Changes to a minibinder against a Bacillus cereus group PqqD family protein

The surface covered by this 78-residue minibinder ran across the strands and loops of a PqqD family protein from the Bacillus cereus group and continued onto the neighbouring helices. All structures and binding outcomes described here came from computation, and none was measured.

Target sequence: MIEKYQIASHLIMRENDAALFDSSTFQIMKFNPTGFNLLLYLQKKECSFDEYREFANAQGISEEDFSSFFKKCLNQGIILLSKE

Starting binder sequence: SPLKEILKESPGAFKEVEKADKKGKGTIRKAQMKALKVLVKRIKKRYSKKEAKKTIKALRKRADKFTVIGLGNLKDDF

Predicted starting complex, target first:
Amino acid sequence: MIEKYQIASHLIMRENDAALFDSSTFQIMKFNPTGFNLLLYLQKKECSFDEYREFANAQGISEEDFSSFFKKCLNQGIILLSKE
Amino acid sequence: SPLKEILKESPGAFKEVEKADKKGKGTIRKAQMKALKVLVKRIKKRYSKKEAKKTIKALRKRADKFTVIGLGNLKDDF
Repeated sequence: MIEKYQIASHLIMRENDAALFDSSTFQIMKFNPTGFNLLLYLQKKECSFDEYREFANAQGISEEDFSSFFKKCLNQGIILLSKE
Repeated sequence: SPLKEILKESPGAFKEVEKADKKGKGTIRKAQMKALKVLVKRIKKRYSKKEAKKTIKALRKRADKFTVIGLGNLKDDF
């Protein structure tokens, strides 16, 4: 079973603002455009780590930058491990 | 607590505000503030004056915080 990742369901994305509304805390999270684009991809489909990393690499994002961003999003509860 | 209970209605209030924005031009901050007005009305109807005042103050304090998260070189992207 390949484990997949998804955006946390309590987050509401606003494409026009490059931002998320966190309904559980009533707070706004704002992203730079490059980081937000990675989140938009994940919102459209759940991805394995390898699928997500490959998408990021295709966007010109270094392995180091991707790893740092992904870890940060996991730590803050923005990206969650899905059940398949 | 009243804050926990009212936060359960937060996604619905936010989505309701988004549906009412027929021209689709409101910012996320404007949507948040409109949703806050919706929730404040509900708090005032649902809780005592003392609890409502406390809950509204807490909700406004949360609304005033935000987080900035960036990938790579933040200088160039904000």

At the start, the binder's first helix lay against target I12, F21 and S23, and its second and third helices met around target F26. A short binder strand paired with target I28 and K30, and the tail beyond it reached target N32 and the helices. Each mutant was made from, and compared with, the working design, meaning the best design up to that point.

K75P, in the binder's tail, was predicted to leave binding about the same. The lysine had no lasting contact with the target, and the proline only grazed target N32. Binder D77 lost its hydrogen bond to N32, which suggested that this bond was dispensable. The starting sequence remained the working design.

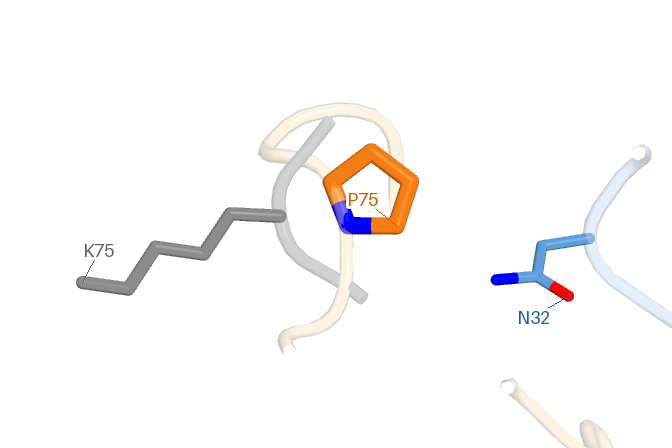
K75P beside target N32, with the old side chain in gray, the new one in orange and the target in blue. The close-ups each come from a single predicted structure, whose polar contacts are dashed; the description keeps to bonds found in a majority of the models.

The mutant with F14D in the first helix and L36T in the second was expected to be a weaker binder. Binder F14 had rested on target I12 and F21, whereas the aspartate lay against target S23, which binder S10 and P11 no longer touched. T36 still reached target F26. Taking an aromatic ring off a hydrophobic patch was a likely cost, although neither change was tested alone.

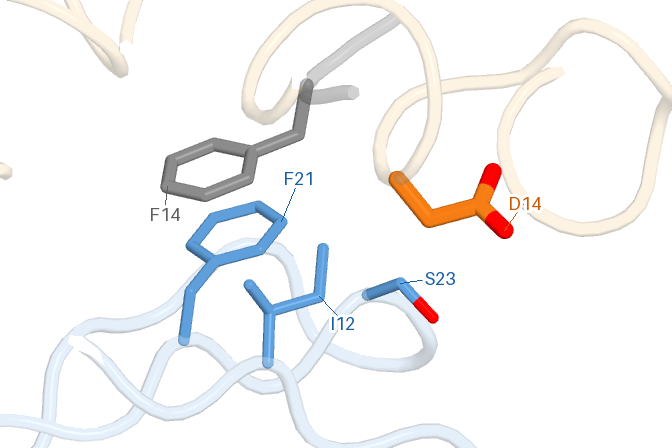
F14D with target I12, F21 and S23, the old binder laid onto the new pose.

Together, A63H in the third helix and F78R at the C-terminus were predicted to diminish binding. The histidine met target F26 as the alanine had. The arginine, however, kept neither of the phenylalanine's contacts with target F31 and N32, and binder D77 also left N32. The tail may have lost a hydrophobic anchor, though the bulkier histidine could have contributed.

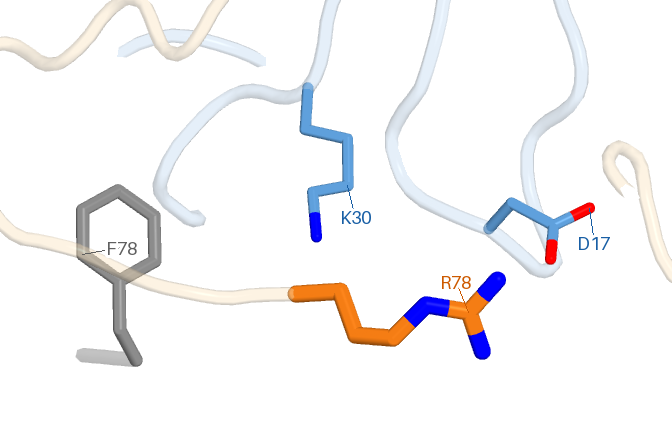
F78R with target D17 and K30, the old binder laid onto the new pose.

Combining A31I in the second helix with D77N in the tail was predicted to boost binding. Binder position 31 only brushed target R14 before and after. N77 gave up the aspartate's hydrogen bond to target N32 and just reached target P33, while binder D76 settled against N32 and binder G70 gained a backbone hydrogen bond to target K72. A better-seated tail was a possible reason, but the credit could not be given to either change. Both were carried into the working design.

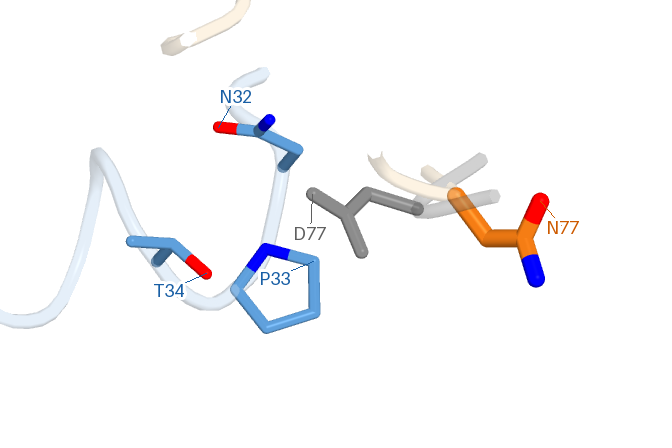
D77N alongside target N32, P33 and T34.

L59F, in the third helix, made little difference to predicted binding. Both side chains lay against target F26. Nearby contacts were traded, with binder S10 gaining F26 and binder A35 losing it, so the ring seemed to be accommodated without net benefit. The leucine was kept.

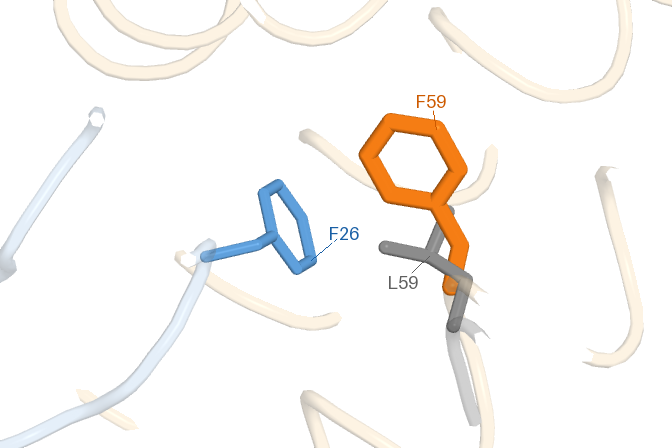
L59F next to target F26.

A much weaker binder was expected from R29S with L39Q, both in the second helix. Binder R29 had leaned on target I28 and binder L39 on target F26, and their replacements scarcely reached those partners. In the tail, G70 lost its bond to target K72 and D76 came away from target N32. Thinner nonpolar cover over target I28 and F26 was a plausible cause, with each change's share unknown.

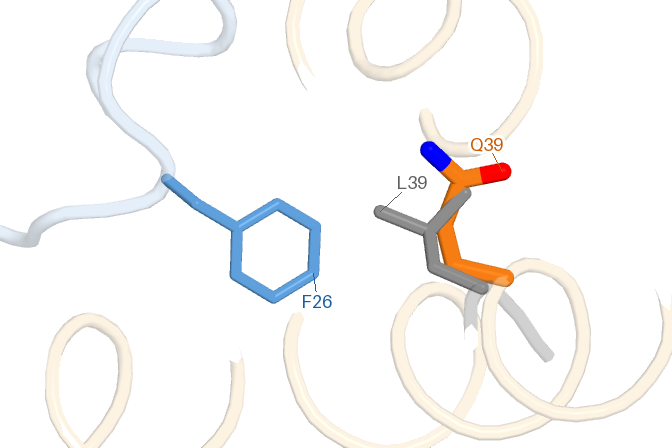
L39Q next to target F26.

The strand changes V68N and I69L left predicted binding essentially level. Binder position 68 stayed at the fringe of target K30. L69 preserved the backbone hydrogen bonds to target K30 and N32 and the contact with F31, and it also reached target Q76, while binder D76 slipped off N32. Strands pair through their main chains, which probably explained the tolerance. Neither change was kept.

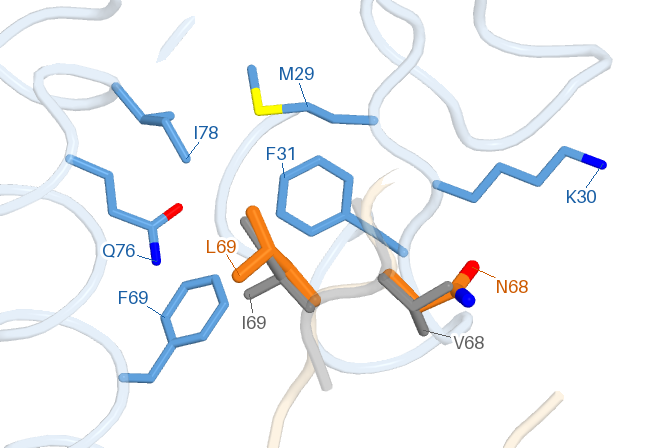
I69L and V68N with target M29, K30, F31, F69, Q76 and I78.

With F14K in the first helix and A35K in the second, the mutant was expected to be a weaker binder. K14 abandoned target I12 and F21 and only skimmed target S9. K35 touched target F21 as well as F26, and binder S10 and P11 lost their hold on target S23. As with F14D, a charged side chain appeared to be a poor substitute for the ring, though placing K35 among aromatic residues may also have hurt.

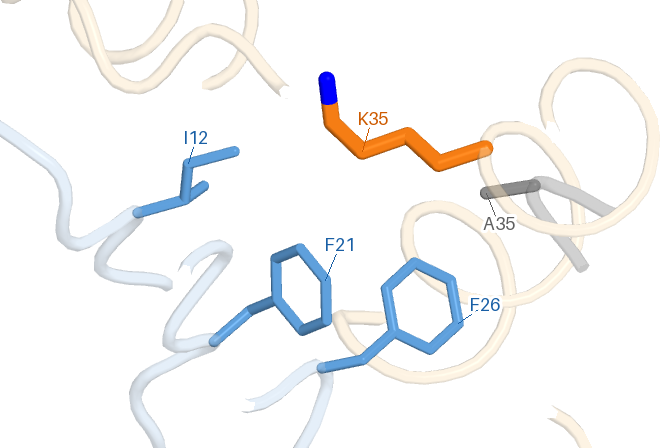
A35K with target I12, F21 and F26.

N77G, in the tail, was predicted neither to boost nor to diminish binding appreciably. The asparagine had made only glancing contact with target P33, and the glycine was similarly peripheral to N32 and P33. Binder G70 lost its bond to target K72, so that bond did not appear essential. The working design kept N77.

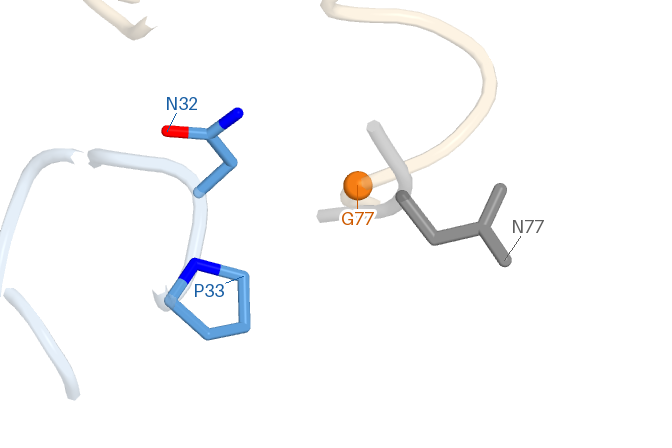
N77G beside target N32 and P33.

Pairing S10A in the first helix with L71P in the tail was predicted to diminish binding. Without the serine hydroxyl, A10 could not make the hydrogen bond to the backbone of target S23, and it lay against target F26 instead. P71 retained the backbone bond to target N32 and the contacts with T34, G35, I61 and F69, and added D65, but binder G70 and D76 lost their contacts. Either the missing hydroxyl or a tail constrained by proline could have been responsible.

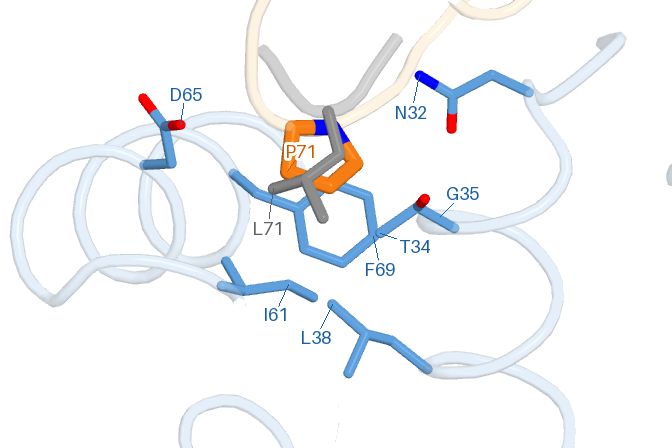
L71P among target N32, T34, G35, L38, I61, D65 and F69.

The strand mutant T67D was expected to bind about as well as the working design. Its backbone hydrogen bonds to target I28 and K30 survived, consistent with a position that worked mainly through its main chain. Further along, binder L71 lost its bond to target N32, and binder L74 took over its contact with target T34. The change was not adopted.

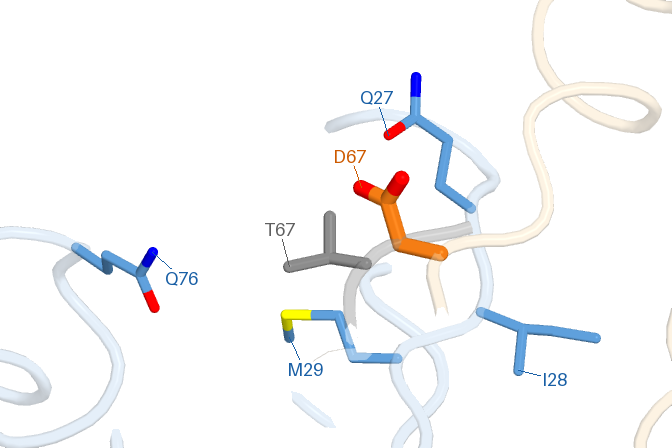
T67D with target Q27, I28, M29 and Q76.

A35F in the second helix and I69V in the strand were together predicted to diminish binding sharply. F35 spread beyond target F26 onto F21 and S23, while binder S10 and P11 no longer nestled against S23 and binder K15 left target I12. V69 kept its backbone bond to target K30 but lost the one to N32. The large ring may have crowded the first helix, although a cost from the shorter valine could not be excluded.

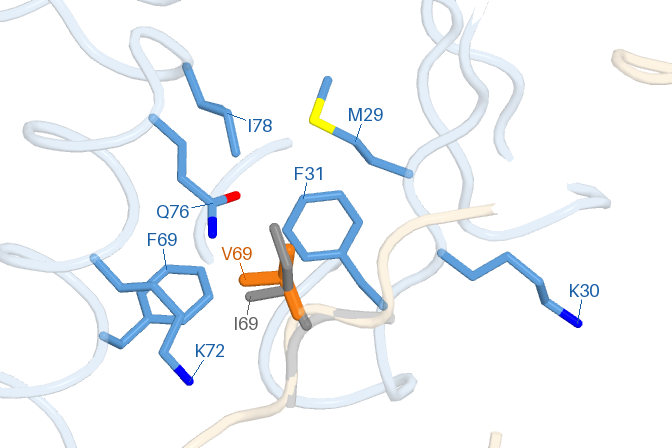
I69V with target M29, K30, F31, F69, K72, Q76 and I78.

Predicted binding held steady with R29K and A35S, both in the second helix. The lysine lay on target I28 as the arginine had, and the serine kept the alanine's contact with target F26, though binder D76 drew away from target N32. Beside the earlier mutants, this suggested that a long side chain suited binder position 29 and a small one suited position 35. The working design stayed as it was.

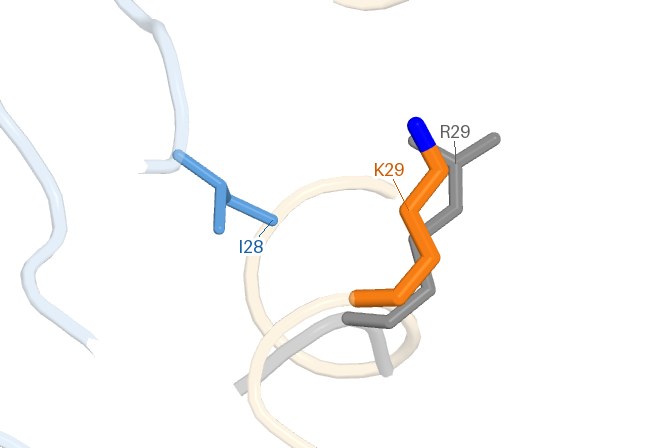
R29K next to target I28.

F66H, just before the strand, and L71I, in the tail, gave a mutant expected to be a comparable binder. The histidine made only faint contact with target I28, where the phenylalanine had rested. I71 kept the backbone bond to target N32 and the leucine's neighbours, including target I61 and F69, and added D65. A similar aliphatic side chain seemed to serve there, and neither change was carried forward.

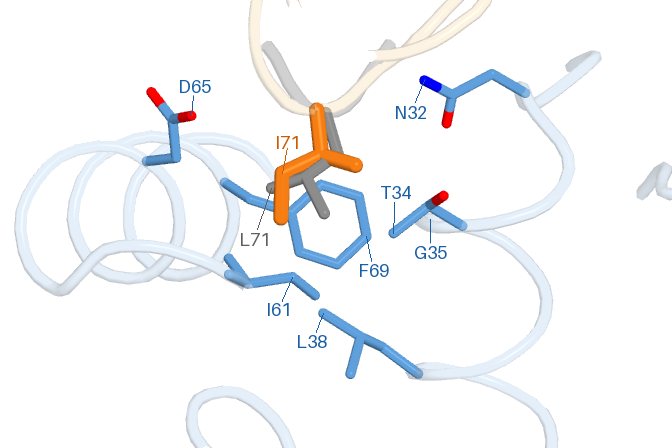
L71I among target N32, T34, G35, L38, I61, D65 and F69.

The mutant carrying I28N in the second helix and V68A in the strand was expected to be a far weaker binder. Binder I28 had sat among target R14, D17, A19, L20, F21 and I28. The asparagine gained a hydrogen bond to the backbone of A19 but lost the hydrophobic target residues L20, F21 and I28. Since binder position 68 remained marginal to target K30, the lost nonpolar contact was the likelier cause, though it was not isolated.

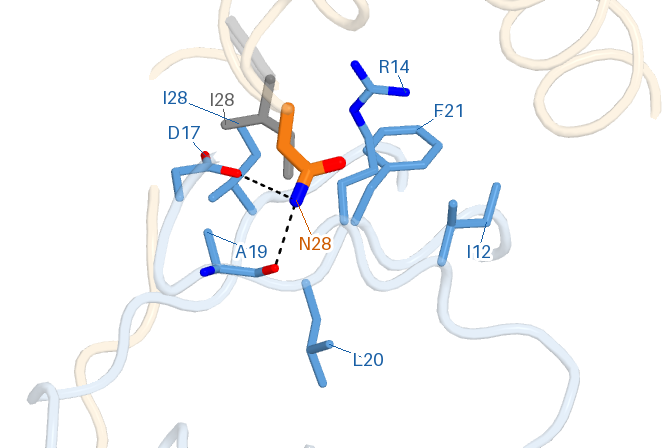
Binder I28N with target I12, R14, D17, A19, L20, F21 and I28.

On its own, L39F in the second helix was predicted to diminish binding. The phenylalanine touched target F26 just as the leucine had, and binder L7 now reached F26 too. These contacts did not explain the decline, and the leucine stayed.

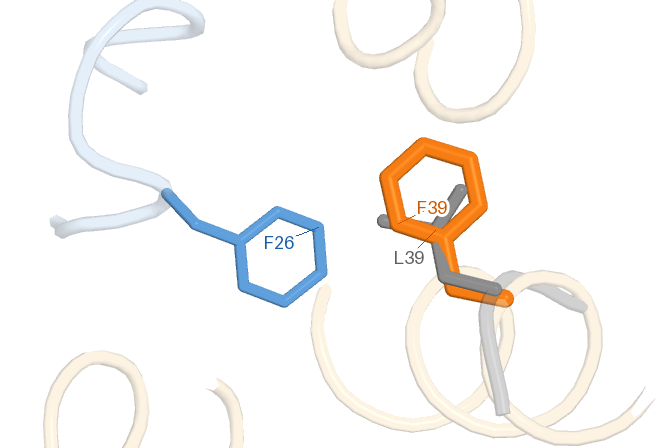
L39F next to target F26.

Reversing a charge in the tail with D76R had no clear effect on predicted binding. The aspartate had formed hydrogen bonds with target N32 and T34, whereas the arginine found no stable partner. Polar groups on a loop can often bond to water instead, which may be why the loss cost so little. D76 was retained.

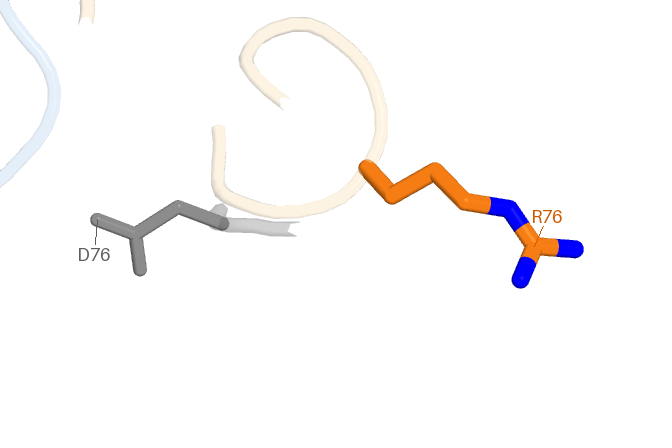
D76R with the old binder laid onto the new pose and no target residue near enough to draw.

The first-helix mutant P11F was expected to be a stronger binder. The proline had touched only target S23, while the phenylalanine kept that contact and extended to target H10 and I12. Binder S10 also gained target F26, and binder F14 gained target R14. The ring probably helped by widening the nonpolar cover around I12, and the change joined the working design.

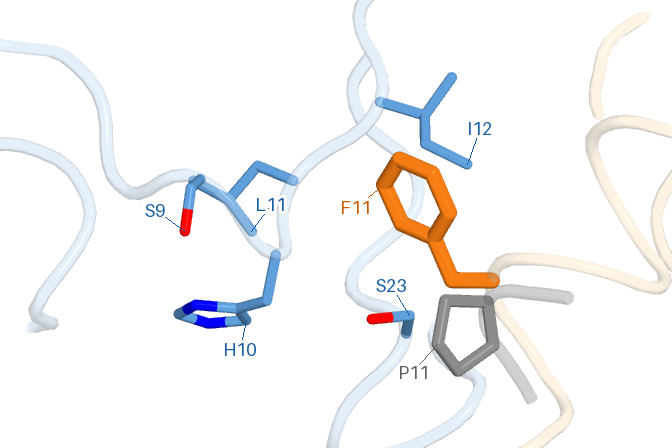
P11F with target S9, H10, L11, I12 and S23.

The best design overall carried P11F, A31I and D77N. It was expected to be a much stronger binder than the starting design, and its interface was predicted with confidence.

Final binder sequence: SPLKEILKESFGAFKEVEKADKKGKGTIRKIQMKALKVLVKRIKKRYSKKEAKKTIKALRKRADKFTVIGLGNLKDNF

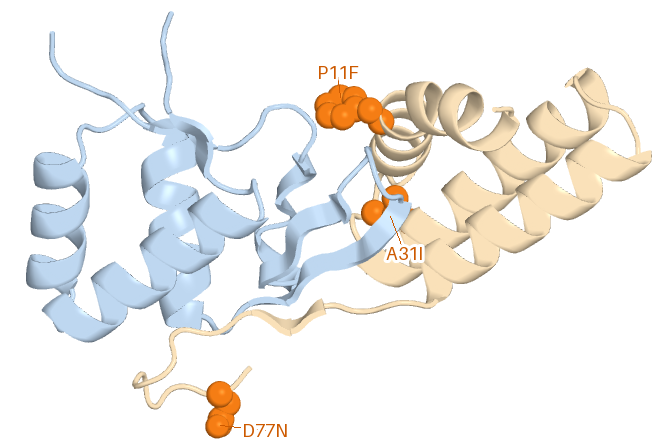
The final complex, with the target in pale blue, the binder in pale orange and the side chains from P11F, A31I and D77N as orange spheres.

Taken together, the predictions favored nonpolar cover over target I12, F21, F26 and I28. On the binder, that meant aromatic rings at positions 11 and 14, a hydrophobic side chain such as isoleucine at 28, and a long one such as arginine or lysine at 29. Around target F26, they favored a small residue at binder position 35 and leucine at 39, while 59 accepted leucine or phenylalanine. Binder positions 67 and 69 supplied backbone pairing and allowed some side-chain variation. Leucine or isoleucine at 71, phenylalanine at 78 and serine at 10 also appeared worth keeping, whereas the side-chain hydrogen bonds at binder positions 76 and 77 seemed dispensable.

The predictions disfavored mutants with a charge at binder position 14 or 78, asparagine at 28, serine at 29, a large residue at 35, glutamine or phenylalanine at 39, or proline at 71. Of these, only L39F was tested alone, so the others remained inferences from paired changes.